# Designing a nanobody against ribosomal-protein-alanine N-acetyltransferase

The target is a bacterial ribosomal-protein-alanine N-acetyltransferase. Its site combines helices, strands and loops, with aromatic side chains among charged ones.

Target sequence: MSEESWGEPTPGAFGQGLTVRRARPEDLDAIMAVETRAHHHPWQRESFAREFTLEWSRIWVVCADDEIAGFLAFWRVLDELHILDVAVHPDFQRRGIARALLQMLLALGQAHEVVAVLLEVRVSNAPALGLYKSLGFKRMGRRKRYYEDGEDAWVMCAELG

Starting nanobody: EVQLVESGGGLVQPGRSLTLSCAASGFGIYRTVMGWYRQAPGKQRELVAAILGNETNYADSVKGRFTISRDNAKNSIYLQMNSLRPEDTALYYCARIGPHPGDPRDGYWGQGTQVTVSS

Predicted structure:
């Protein structure tokens, strides 16, 4: 299996009218629109632009026709996957998009003999914590003052196996 | 505690080479994004090279001239700088790039090591 094909989302529907594909640099403005609407502390545009240049980075987008409804950004770190960011546009929330993206990533990991999927999440983000726990992520550590406003992060891990 | 200690800077003539070293403590470098940044007087700090596992990335201005590498046993990264130019003159920082890849504001920095390329 070639490196160019690694990290492609499995084709499938999230429901009527929703598709998933690997992001392209041309998606950058739309990704930023989702990011700024979904998060209080959005990444900078330059940070996303840089991800397209990194061989270890992948971004998946969920499209509703011509509109990007959500995305998942992650790294491949040897035999691990590291979730960097997941966001769903407010108009598309509560349709299971984030859950479906995460389930697809876990399935990708199992198909490629990944041993763990890791993430950081704000200790205050109870909805995200609940979602990750329901998918088999467990807290494995805490990073003090991890975010720029001084909030701690939980480090969570889903072991694959 | 996390510490990054750079060394190997100096004054060199154009066309010559230098090797920068960075020793990390308080964490293992193998599963982190490590990088070298530089800052020239009056300019913003810029990413020069990054390494994650066995994969590398370089700024266009240094491709083909600079090589980043890693020694896991010494928990260290290196920057081999060949064909140095006056515009490479800068304070060079070793960094653990934070949880936002490519955004050094959330990472850890060393004190820096000065490289001066002067004819």
């Amino acid at each position: 299996m070639s490196e160019e094909s690694w990290g492609e989302p499995t084709p499938g529907a999230f429901g009527q009218g929703l598709t998933v594909r690997r992001a392209r640099p041309e998606d950058l403005d739309a990704i930023m629109a989702v990011e700024t609407r979904a998060h209080h502390h959005p990444w900078q545009r330059e940070s996303f632009a840089r991800e397209f240049t990194l061989e270890w980075s992948r971004i998946w987008v969920v499209c509703a026709d011509d509109e990007i409804a959500g995305f998942l950004a992650f790294w491949r770190v040897l035999d691990e996957l590291h979730i960097l960011d997941v966001a769903v546009h407010p108009d598309f929330q509560r349709r299971g998009i984030a859950r479906a993206l995460l389930q697809m990533l876990l399935a990708l990991g199992q198909a490629h003999e990944v041993v763990a999927v890791l993430l950081e999440v704000r200790v205050s983000n109870a909805p995200a914590l609940g979602l990750y726990k329901s998918l088999g992520f467990k807290r494995m550590g805490r990073r003090k003052r991890y975010y720029e406003d001084g909030e701690d992060a939980w480090v969570m891990c889903a072991e694959l196996g | 505690e996390v510490q990054l200690v750079e060394s190997g800077g100096g004054l060199v003539q154009p066309g010559r080479s230098l090797t920068l070293s960075c020793a990390a403590s308080g964490f293992g470098i193998y599963r982190t994004v490590m990088g070298w940044y530089r800052q020239a007087p009056g300019k913003q700090r810029e990413l020069v090279a990054a390494i994650l596992g066995n994969e590398t990335n370089y700024a266009d201005s240094v491709k083909g001239r600079f090589t980043i590498s890693r020694d896991n046993a010494k928990n260290s990264i290196y920057l081999q700088m060949n064909s140095l130019r006056p515009e490479d003159t800068a304070l060079y920082y070793c960094a653990r790039i934070g949880p936002h890849p490519g955004d050094p504001r959330d990472g850890y920095w060393g004190q820096g090591t000065q490289v001066t390329v002067s004819s």

All structures and binding outcomes here are computed predictions, not experimental measurements. Numbering is sequential along each chain, not by an antibody scheme. Target residues are always marked as such, and all others belong to the binder. Each variant is made from the reference, the best design so far.

## Glutamate 55 to leucine, proline 99 to methionine, aspartate 103 to serine

In CDR2, Glu55 packs against target Trp56 and hydrogen-bonds to its backbone, but lies near target Glu3. In CDR3, Pro99 only grazes the target and Asp103 makes no steady contact. How does this variant fare?

Result: Predicted affinity rises, and this becomes the reference. Leu55 keeps the packing, Met99 meets target Trp75, His82 and Leu84, and Ser103 brushes target Tyr146. Added packing and reduced repulsion may both contribute.

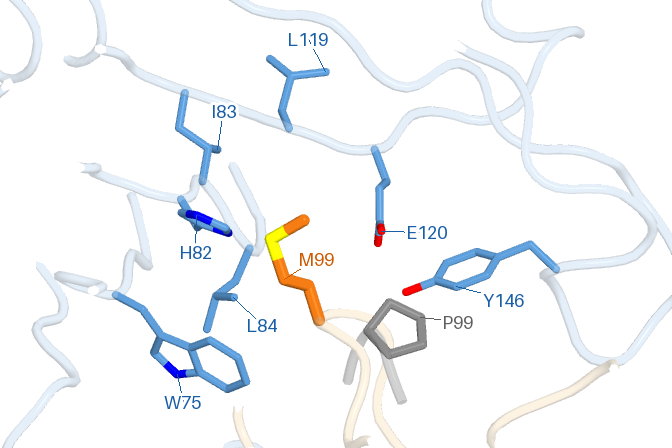
Proline 99 to methionine near target Trp75, His82 and Leu84, with the old side chain gray, the new orange and target residues blue. In every panel, a dashed line is a polar contact in that particular model; the text goes by what most predictions agree on, which may be fewer bonds.

## Leucine 55 to phenylalanine, arginine 105 to tyrosine

Leu55 rests on target Trp56, and CDR3's Arg105 on target Arg145 and Tyr146. What do two aromatic rings do?

Result: Computed binding goes down. Phe55 adds target Met1 and Glu3, while Tyr105 lies against target Arg143 and Tyr146. These contacts do not explain the decline.

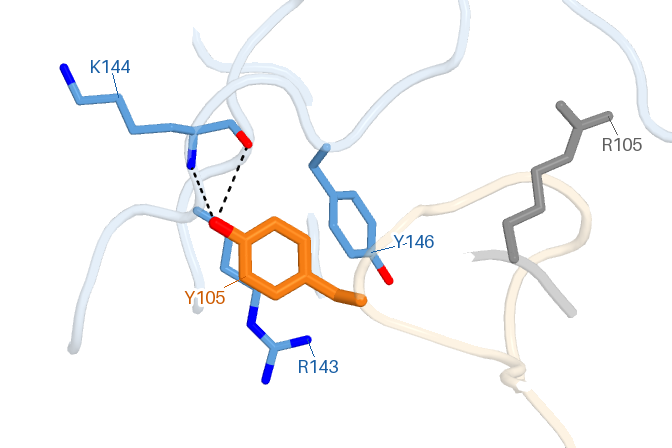
Arginine 105 to tyrosine near target Arg143 and Tyr146, with the old binder overlaid on the new pose.

## Arginine 96 to asparagine, arginine 105 to tyrosine

In CDR3, Arg96 sits near the like-charged target Arg143, and Arg105 touches target Arg145 and Tyr146. What follows from removing both charges?

Result: The variant is a poorer predicted binder. Asn96 has no steady partner, Tyr105 meets target Glu148, and Met99 gives way to Pro101 at target Trp75. This rearrangement may outweigh any relief of repulsion.

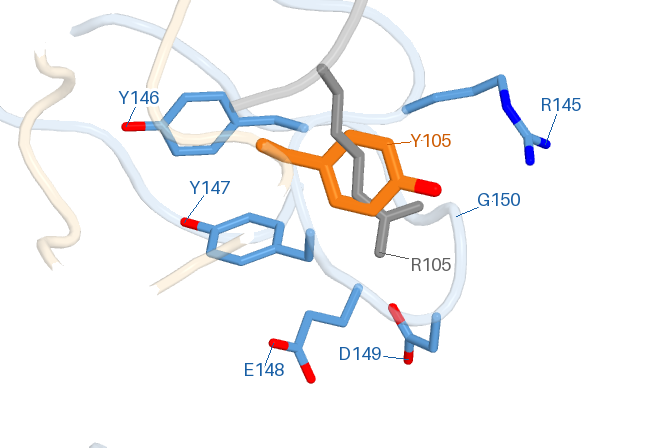
Arginine 105 to tyrosine near target Arg145, Tyr146 and Glu148.

## Leucine 55 to phenylalanine, glycine 98 to valine

Leu55 contacts target Trp56, while CDR3's Gly98 grazes target Trp75. How is extra bulk received?

Result: Predicted affinity falls, and the binder cannot be placed reliably. Valine may restrict a loop that needs glycine's flexibility, though phenylalanine could also be responsible.

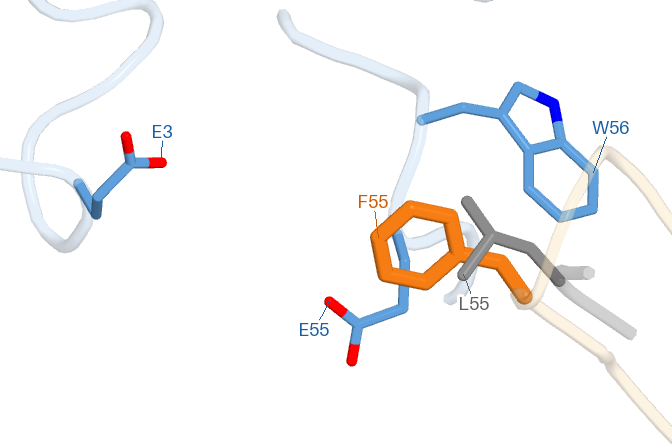
Leucine 55 to phenylalanine near target Glu3, Glu55 and Trp56.

## Tyrosine 30 to tryptophan, tyrosine 108 to tryptophan

CDR1's Tyr30 leans on target Leu78, whereas CDR3's Tyr108 has no lasting contact. What do larger rings change?

Result: The pair is predicted to be damaging. Trp30 still meets target Leu78 and Trp108 finds no partner, so the contacts leave the cause unclear.

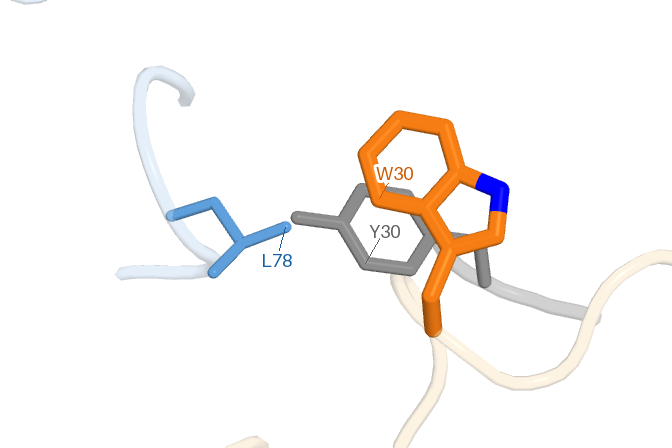
Tyrosine 30 to tryptophan beside target Leu78.

## Tyrosine 30 to leucine, glycine 98 to isoleucine, tyrosine 108 to leucine

Tyr30 touches target Leu78, Gly98 skims target Trp75, and Tyr108 lacks a steady partner. How do aliphatic replacements compare?

Result: This variant is inferior by the score. Leu30 keeps target Leu78, Ile98 reaches target Tyr146, and Leu108 stays unengaged. Pro101 loses target Ser47, suggesting that CDR3 is displaced.

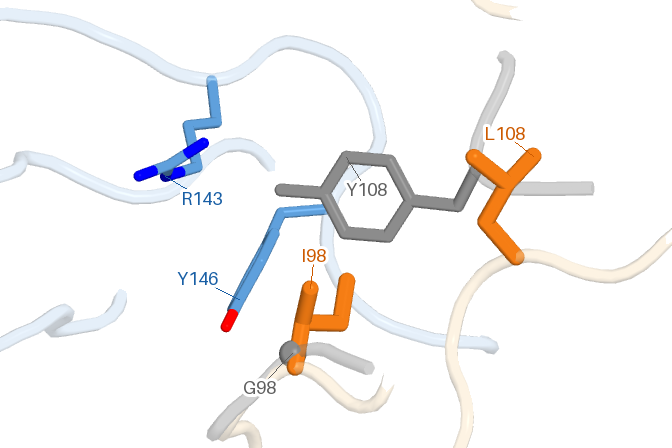
Glycine 98 to isoleucine and tyrosine 108 to leucine, with target Arg143 and Tyr146.

## Asparagine 57 to threonine, histidine 100 to asparagine

CDR2's Asn57 hydrogen-bonds to the backbone of target Thr53 and touches target Leu54. CDR3's His100 lies against target Tyr146 and Tyr147. Which way does computed binding move?

Result: It goes up, and both substitutions are carried forward. Thr57 keeps the hydrogen bond and Asn100 keeps target Tyr146. No new contact accounts for the gain.

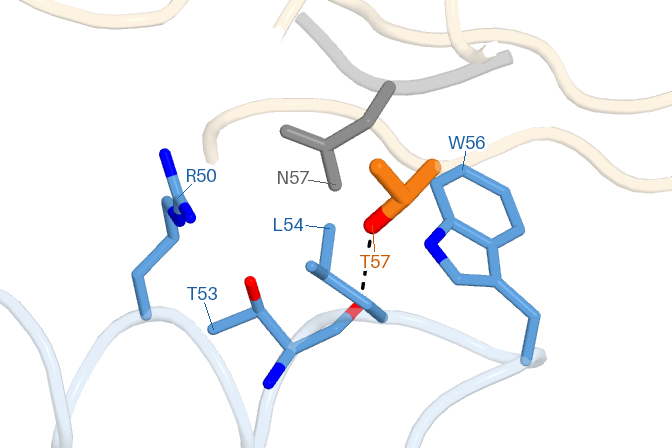
Asparagine 57 to threonine near target Thr53 and Leu54.

## Leucine 52 to asparagine, serine 103 to arginine

CDR2's Leu52 nestles against target Trp56 and Val77, and Ser103 now hydrogen-bonds to the backbone of target Tyr146. What does added polarity do?

Result: Predicted affinity falls, and the binder shifts. Asn52 trades target Val77 for a hydrogen bond to the backbone of target Arg76, and Arg103 bonds to target Tyr146. Thr57 loses its hydrogen bond and Asn100 its packing, so the new bonds may not repay the disruption.

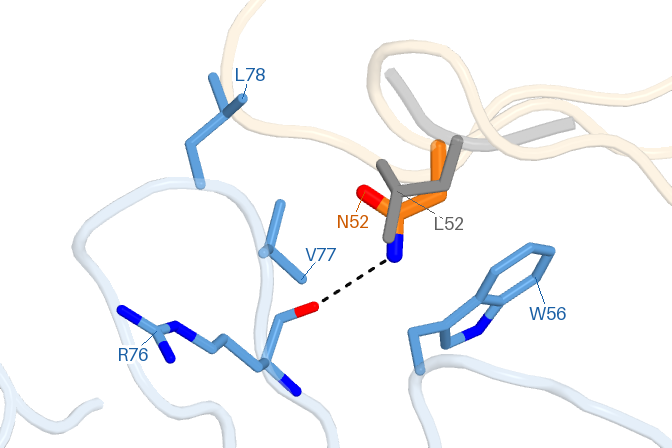
Leucine 52 to asparagine near target Trp56, Arg76 and Val77.

## Arginine 31 to glutamine, leucine 52 to histidine

CDR1's Arg31 touches target Leu78 and forms a salt bridge with target Asp79. Leu52 contacts target Trp56 and Val77. What happens when both change?

Result: Computed binding goes down sharply, leaving no dependable pose. Losing a charge pair along with hydrophobic packing is a plausible cause.

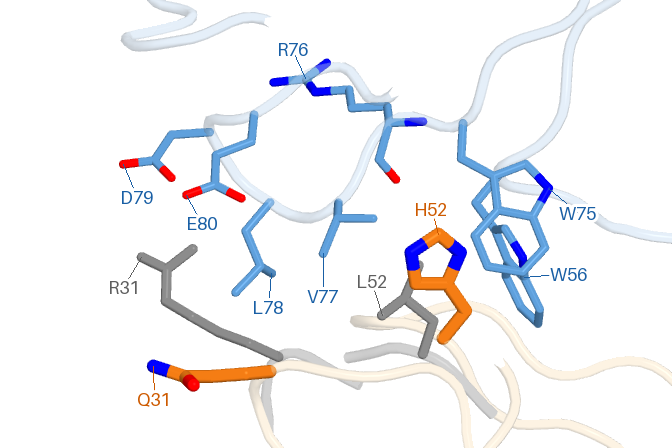
Arginine 31 to glutamine and leucine 52 to histidine, overlaid on the earlier pose near target Trp56, Val77 and Asp79.

## Arginine 31 to asparagine, asparagine 100 to glycine, serine 103 to aspartate

Arg31 pairs with target Asp79, while Asn100 and Ser103 both touch target Tyr146. How does this combination fare?

Result: It is a far poorer predicted binder and cannot be positioned with confidence. The substitutions may loosen CDR1 and CDR3 at once.

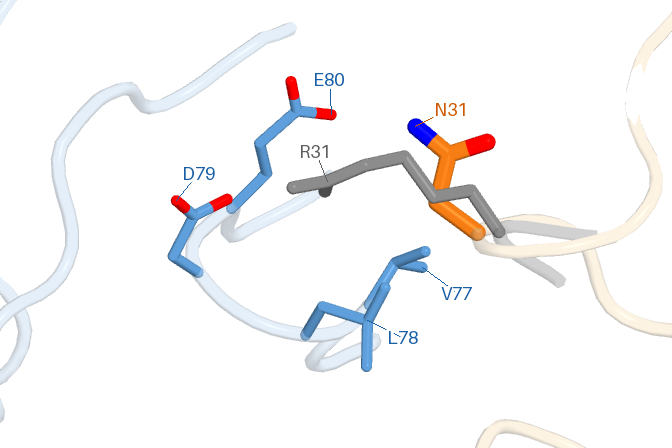
Arginine 31 to asparagine near target Asp79 and Glu80.

## Tyrosine 30 to alanine, glycine 98 to arginine

Tyr30 rests on target Leu78, and Gly98 lightly contacts target Arg50 and Trp75. What comes of shrinking one and enlarging the other?

Result: The variant is inferior by the score. Arg98's backbone hydrogen-bonds to target Arg50, but Ala30 scarcely reaches target Leu78. The lost packing may outweigh that bond.

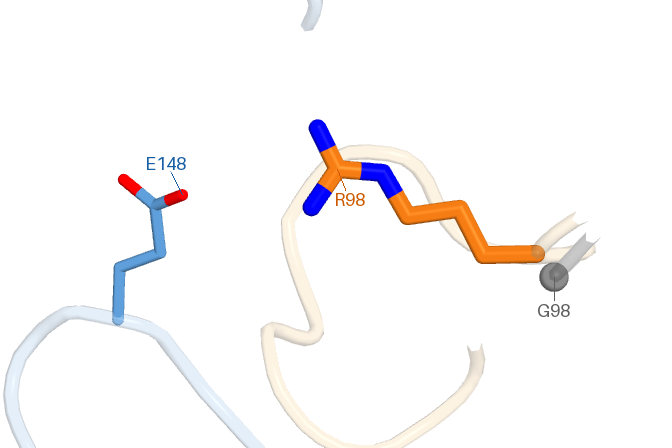
Glycine 98 to arginine, with target Glu148.

## Valine 33 to isoleucine, glycine 98 to tyrosine

CDR1's Val33 sits against target Trp56 and Trp75, and Gly98 brushes target Arg50 and Trp75. How do bigger residues fare here?

Result: They are predicted to be severely damaging, and no reliable pose emerges. Crowding near the target's tryptophans is one possible reason.

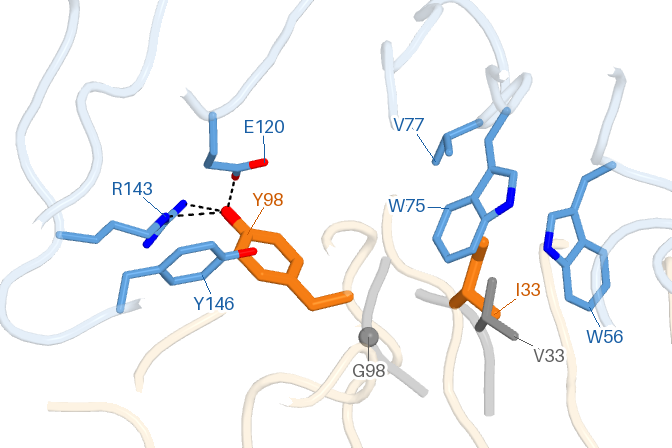
Valine 33 to isoleucine and glycine 98 to tyrosine, with target Trp56, Trp75 and Tyr146.

## Methionine 99 to arginine, glycine 107 to aspartate

Met99 lies on target Trp75, His82 and Leu84, while CDR3's Gly107 has no steady contact. What do two new charges do?

Result: Predicted affinity rises, giving a new reference. Arg99 keeps the packing, hydrogen-bonds to target His82 and forms a salt bridge with target Glu120, although the like-charged target Arg143 is close. Arginine's long chain and charged tip probably suit this patch. Asp107 finds no steady partner but could contribute indirectly.

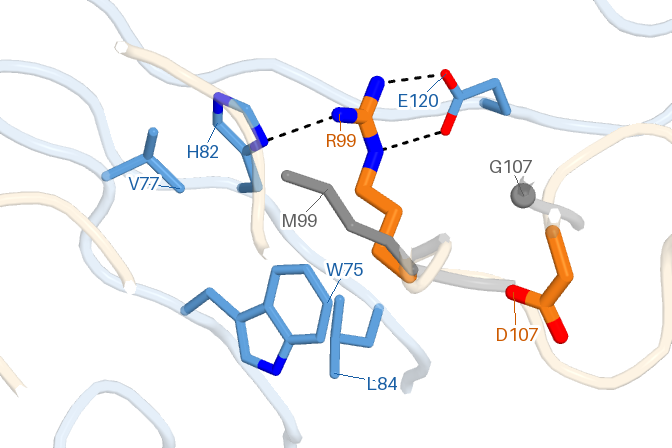
Methionine 99 to arginine and glycine 107 to aspartate, with target Trp75, His82 and Glu120.

## Leucine 55 to serine, serine 103 to aspartate, arginine 105 to aspartate

Leu55 touches target Glu55 and Trp56. Ser103 and Arg105 hydrogen-bond to the backbones of target Tyr146 and Arg145, respectively. How does a more acidic binder compare?

Result: It is far inferior by the score. Ser55 retains only target Trp56, both hydrogen bonds vanish, and Asp106 loses its bonds to target Arg143 and Tyr146. Clustered negative charges may distort CDR3.

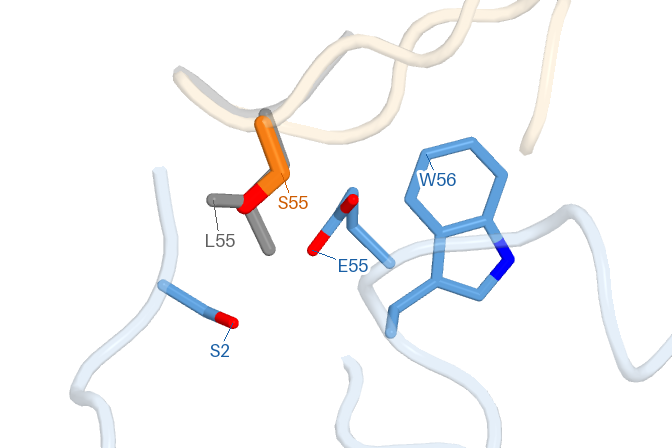
Leucine 55 to serine near target Glu55 and Trp56.

## Arginine 99 to proline, serine 103 to tyrosine, aspartate 106 to glycine

Arg99 pairs with target Glu120, Ser103 bonds to target Tyr146, and Asp106 pairs with target Arg143. What does this reworking of CDR3 bring?

Result: Predicted affinity falls steeply. Pro99 keeps only target Leu84, Tyr103 grazes target Glu148, and Gly106 disengages. Losing both salt bridges probably contributes.

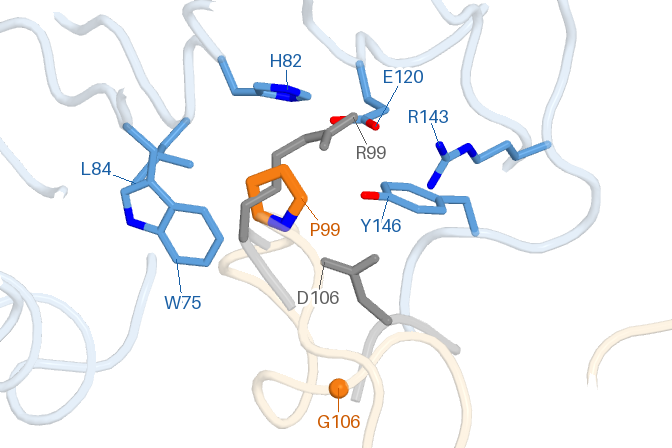
Arginine 99 to proline and aspartate 106 to glycine, with target Leu84, Glu120 and Arg143.

## Valine 33 to alanine, arginine 105 to aspartate

Val33 contacts target Trp56 and Trp75, and Arg105 bonds to the backbone of target Arg145. What follows from a smaller side chain and a reversed charge?

Result: The pair is predicted to be advantageous and joins the reference. Ala33 keeps both tryptophan contacts, and Leu52 gains target Trp75. Asp105, though near target Glu120, forms a salt bridge with target Arg143 and hydrogen-bonds to target Tyr146, while Arg99 loses target His82. Closer packing, the new bridge or both may explain the gain. Asp105 made no steady contact alongside Ser55 and Asp103, so its value seems to depend on context.

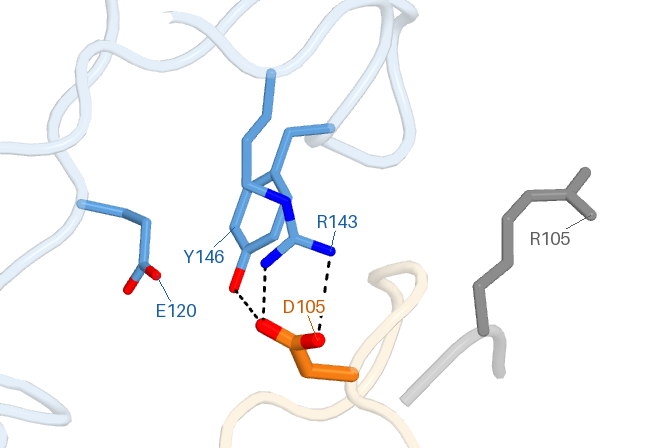
Arginine 105 to aspartate near target Glu120, Arg143 and Tyr146, with the old binder overlaid on the new pose.

## Threonine 57 to proline, arginine 99 to glycine

Thr57 hydrogen-bonds to the backbones of target Thr53 and Glu55. Arg99 engages target Trp75, Leu84 and Glu120. How do proline and glycine compare?

Result: Computed binding goes down greatly, with no trustworthy pose. Proline cannot donate hydrogen bonds and glycine has no side chain, so two anchors are probably lost.

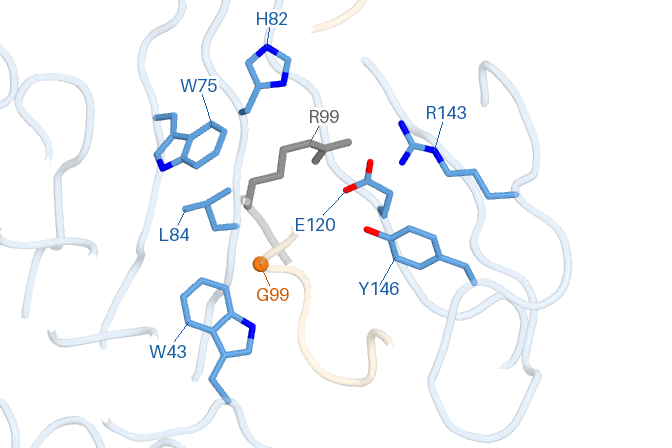
Arginine 99 to glycine near target Trp75, Leu84 and Glu120.

## What the target wants from a binder

The best design is the variant that introduces valine 33 to alanine and arginine 105 to aspartate. It also carries Leu55, Thr57, Arg99, Asn100, Ser103 and Asp107. It is a far better predicted binder than the start, with a confidently modelled interface.

Final sequence: EVQLVESGGGLVQPGRSLTLSCAASGFGIYRTAMGWYRQAPGKQRELVAAILGNLTTYADSVKGRFTISRDNAKNSIYLQMNSLRPEDTALYYCARIGRNPGSPDDDYWGQGTQVTVSS

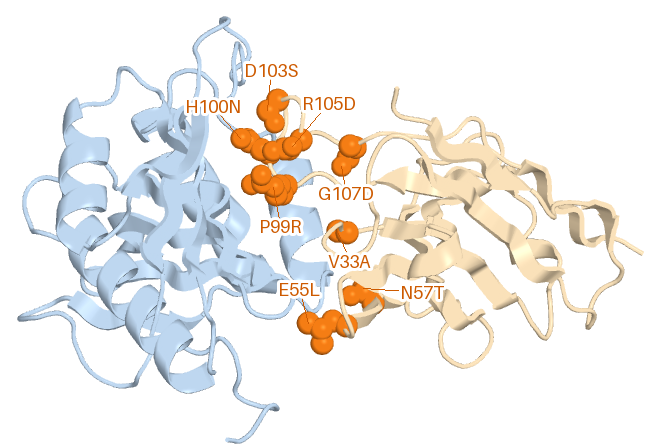
The final complex, with the target pale blue, the binder pale orange and side chains that differ from the start as orange spheres.

The predictions favor hydrophobic packing around target Trp56 and Trp75, supplied by a small residue at 33 and leucines at 52 and 55. Nearby, they favor Tyr30 against target Leu78, Arg31 paired with target Asp79 and Glu80, and a small hydrogen-bond donor at 57.

In CDR3, they favor complementary charges: Arg99 with target Glu120, Asp105 with target Arg143, and Asp107 with target Arg50. Small polar residues at 100 and 103 suit target Tyr146.

They disfavor variants that enlarge Gly98, place aromatic rings at 55 or 105, make 52 polar, return aspartate to 103, or remove Tyr30, Arg31 or Arg99. Because the substitutions come in combinations, each preference for a single position remains an inference.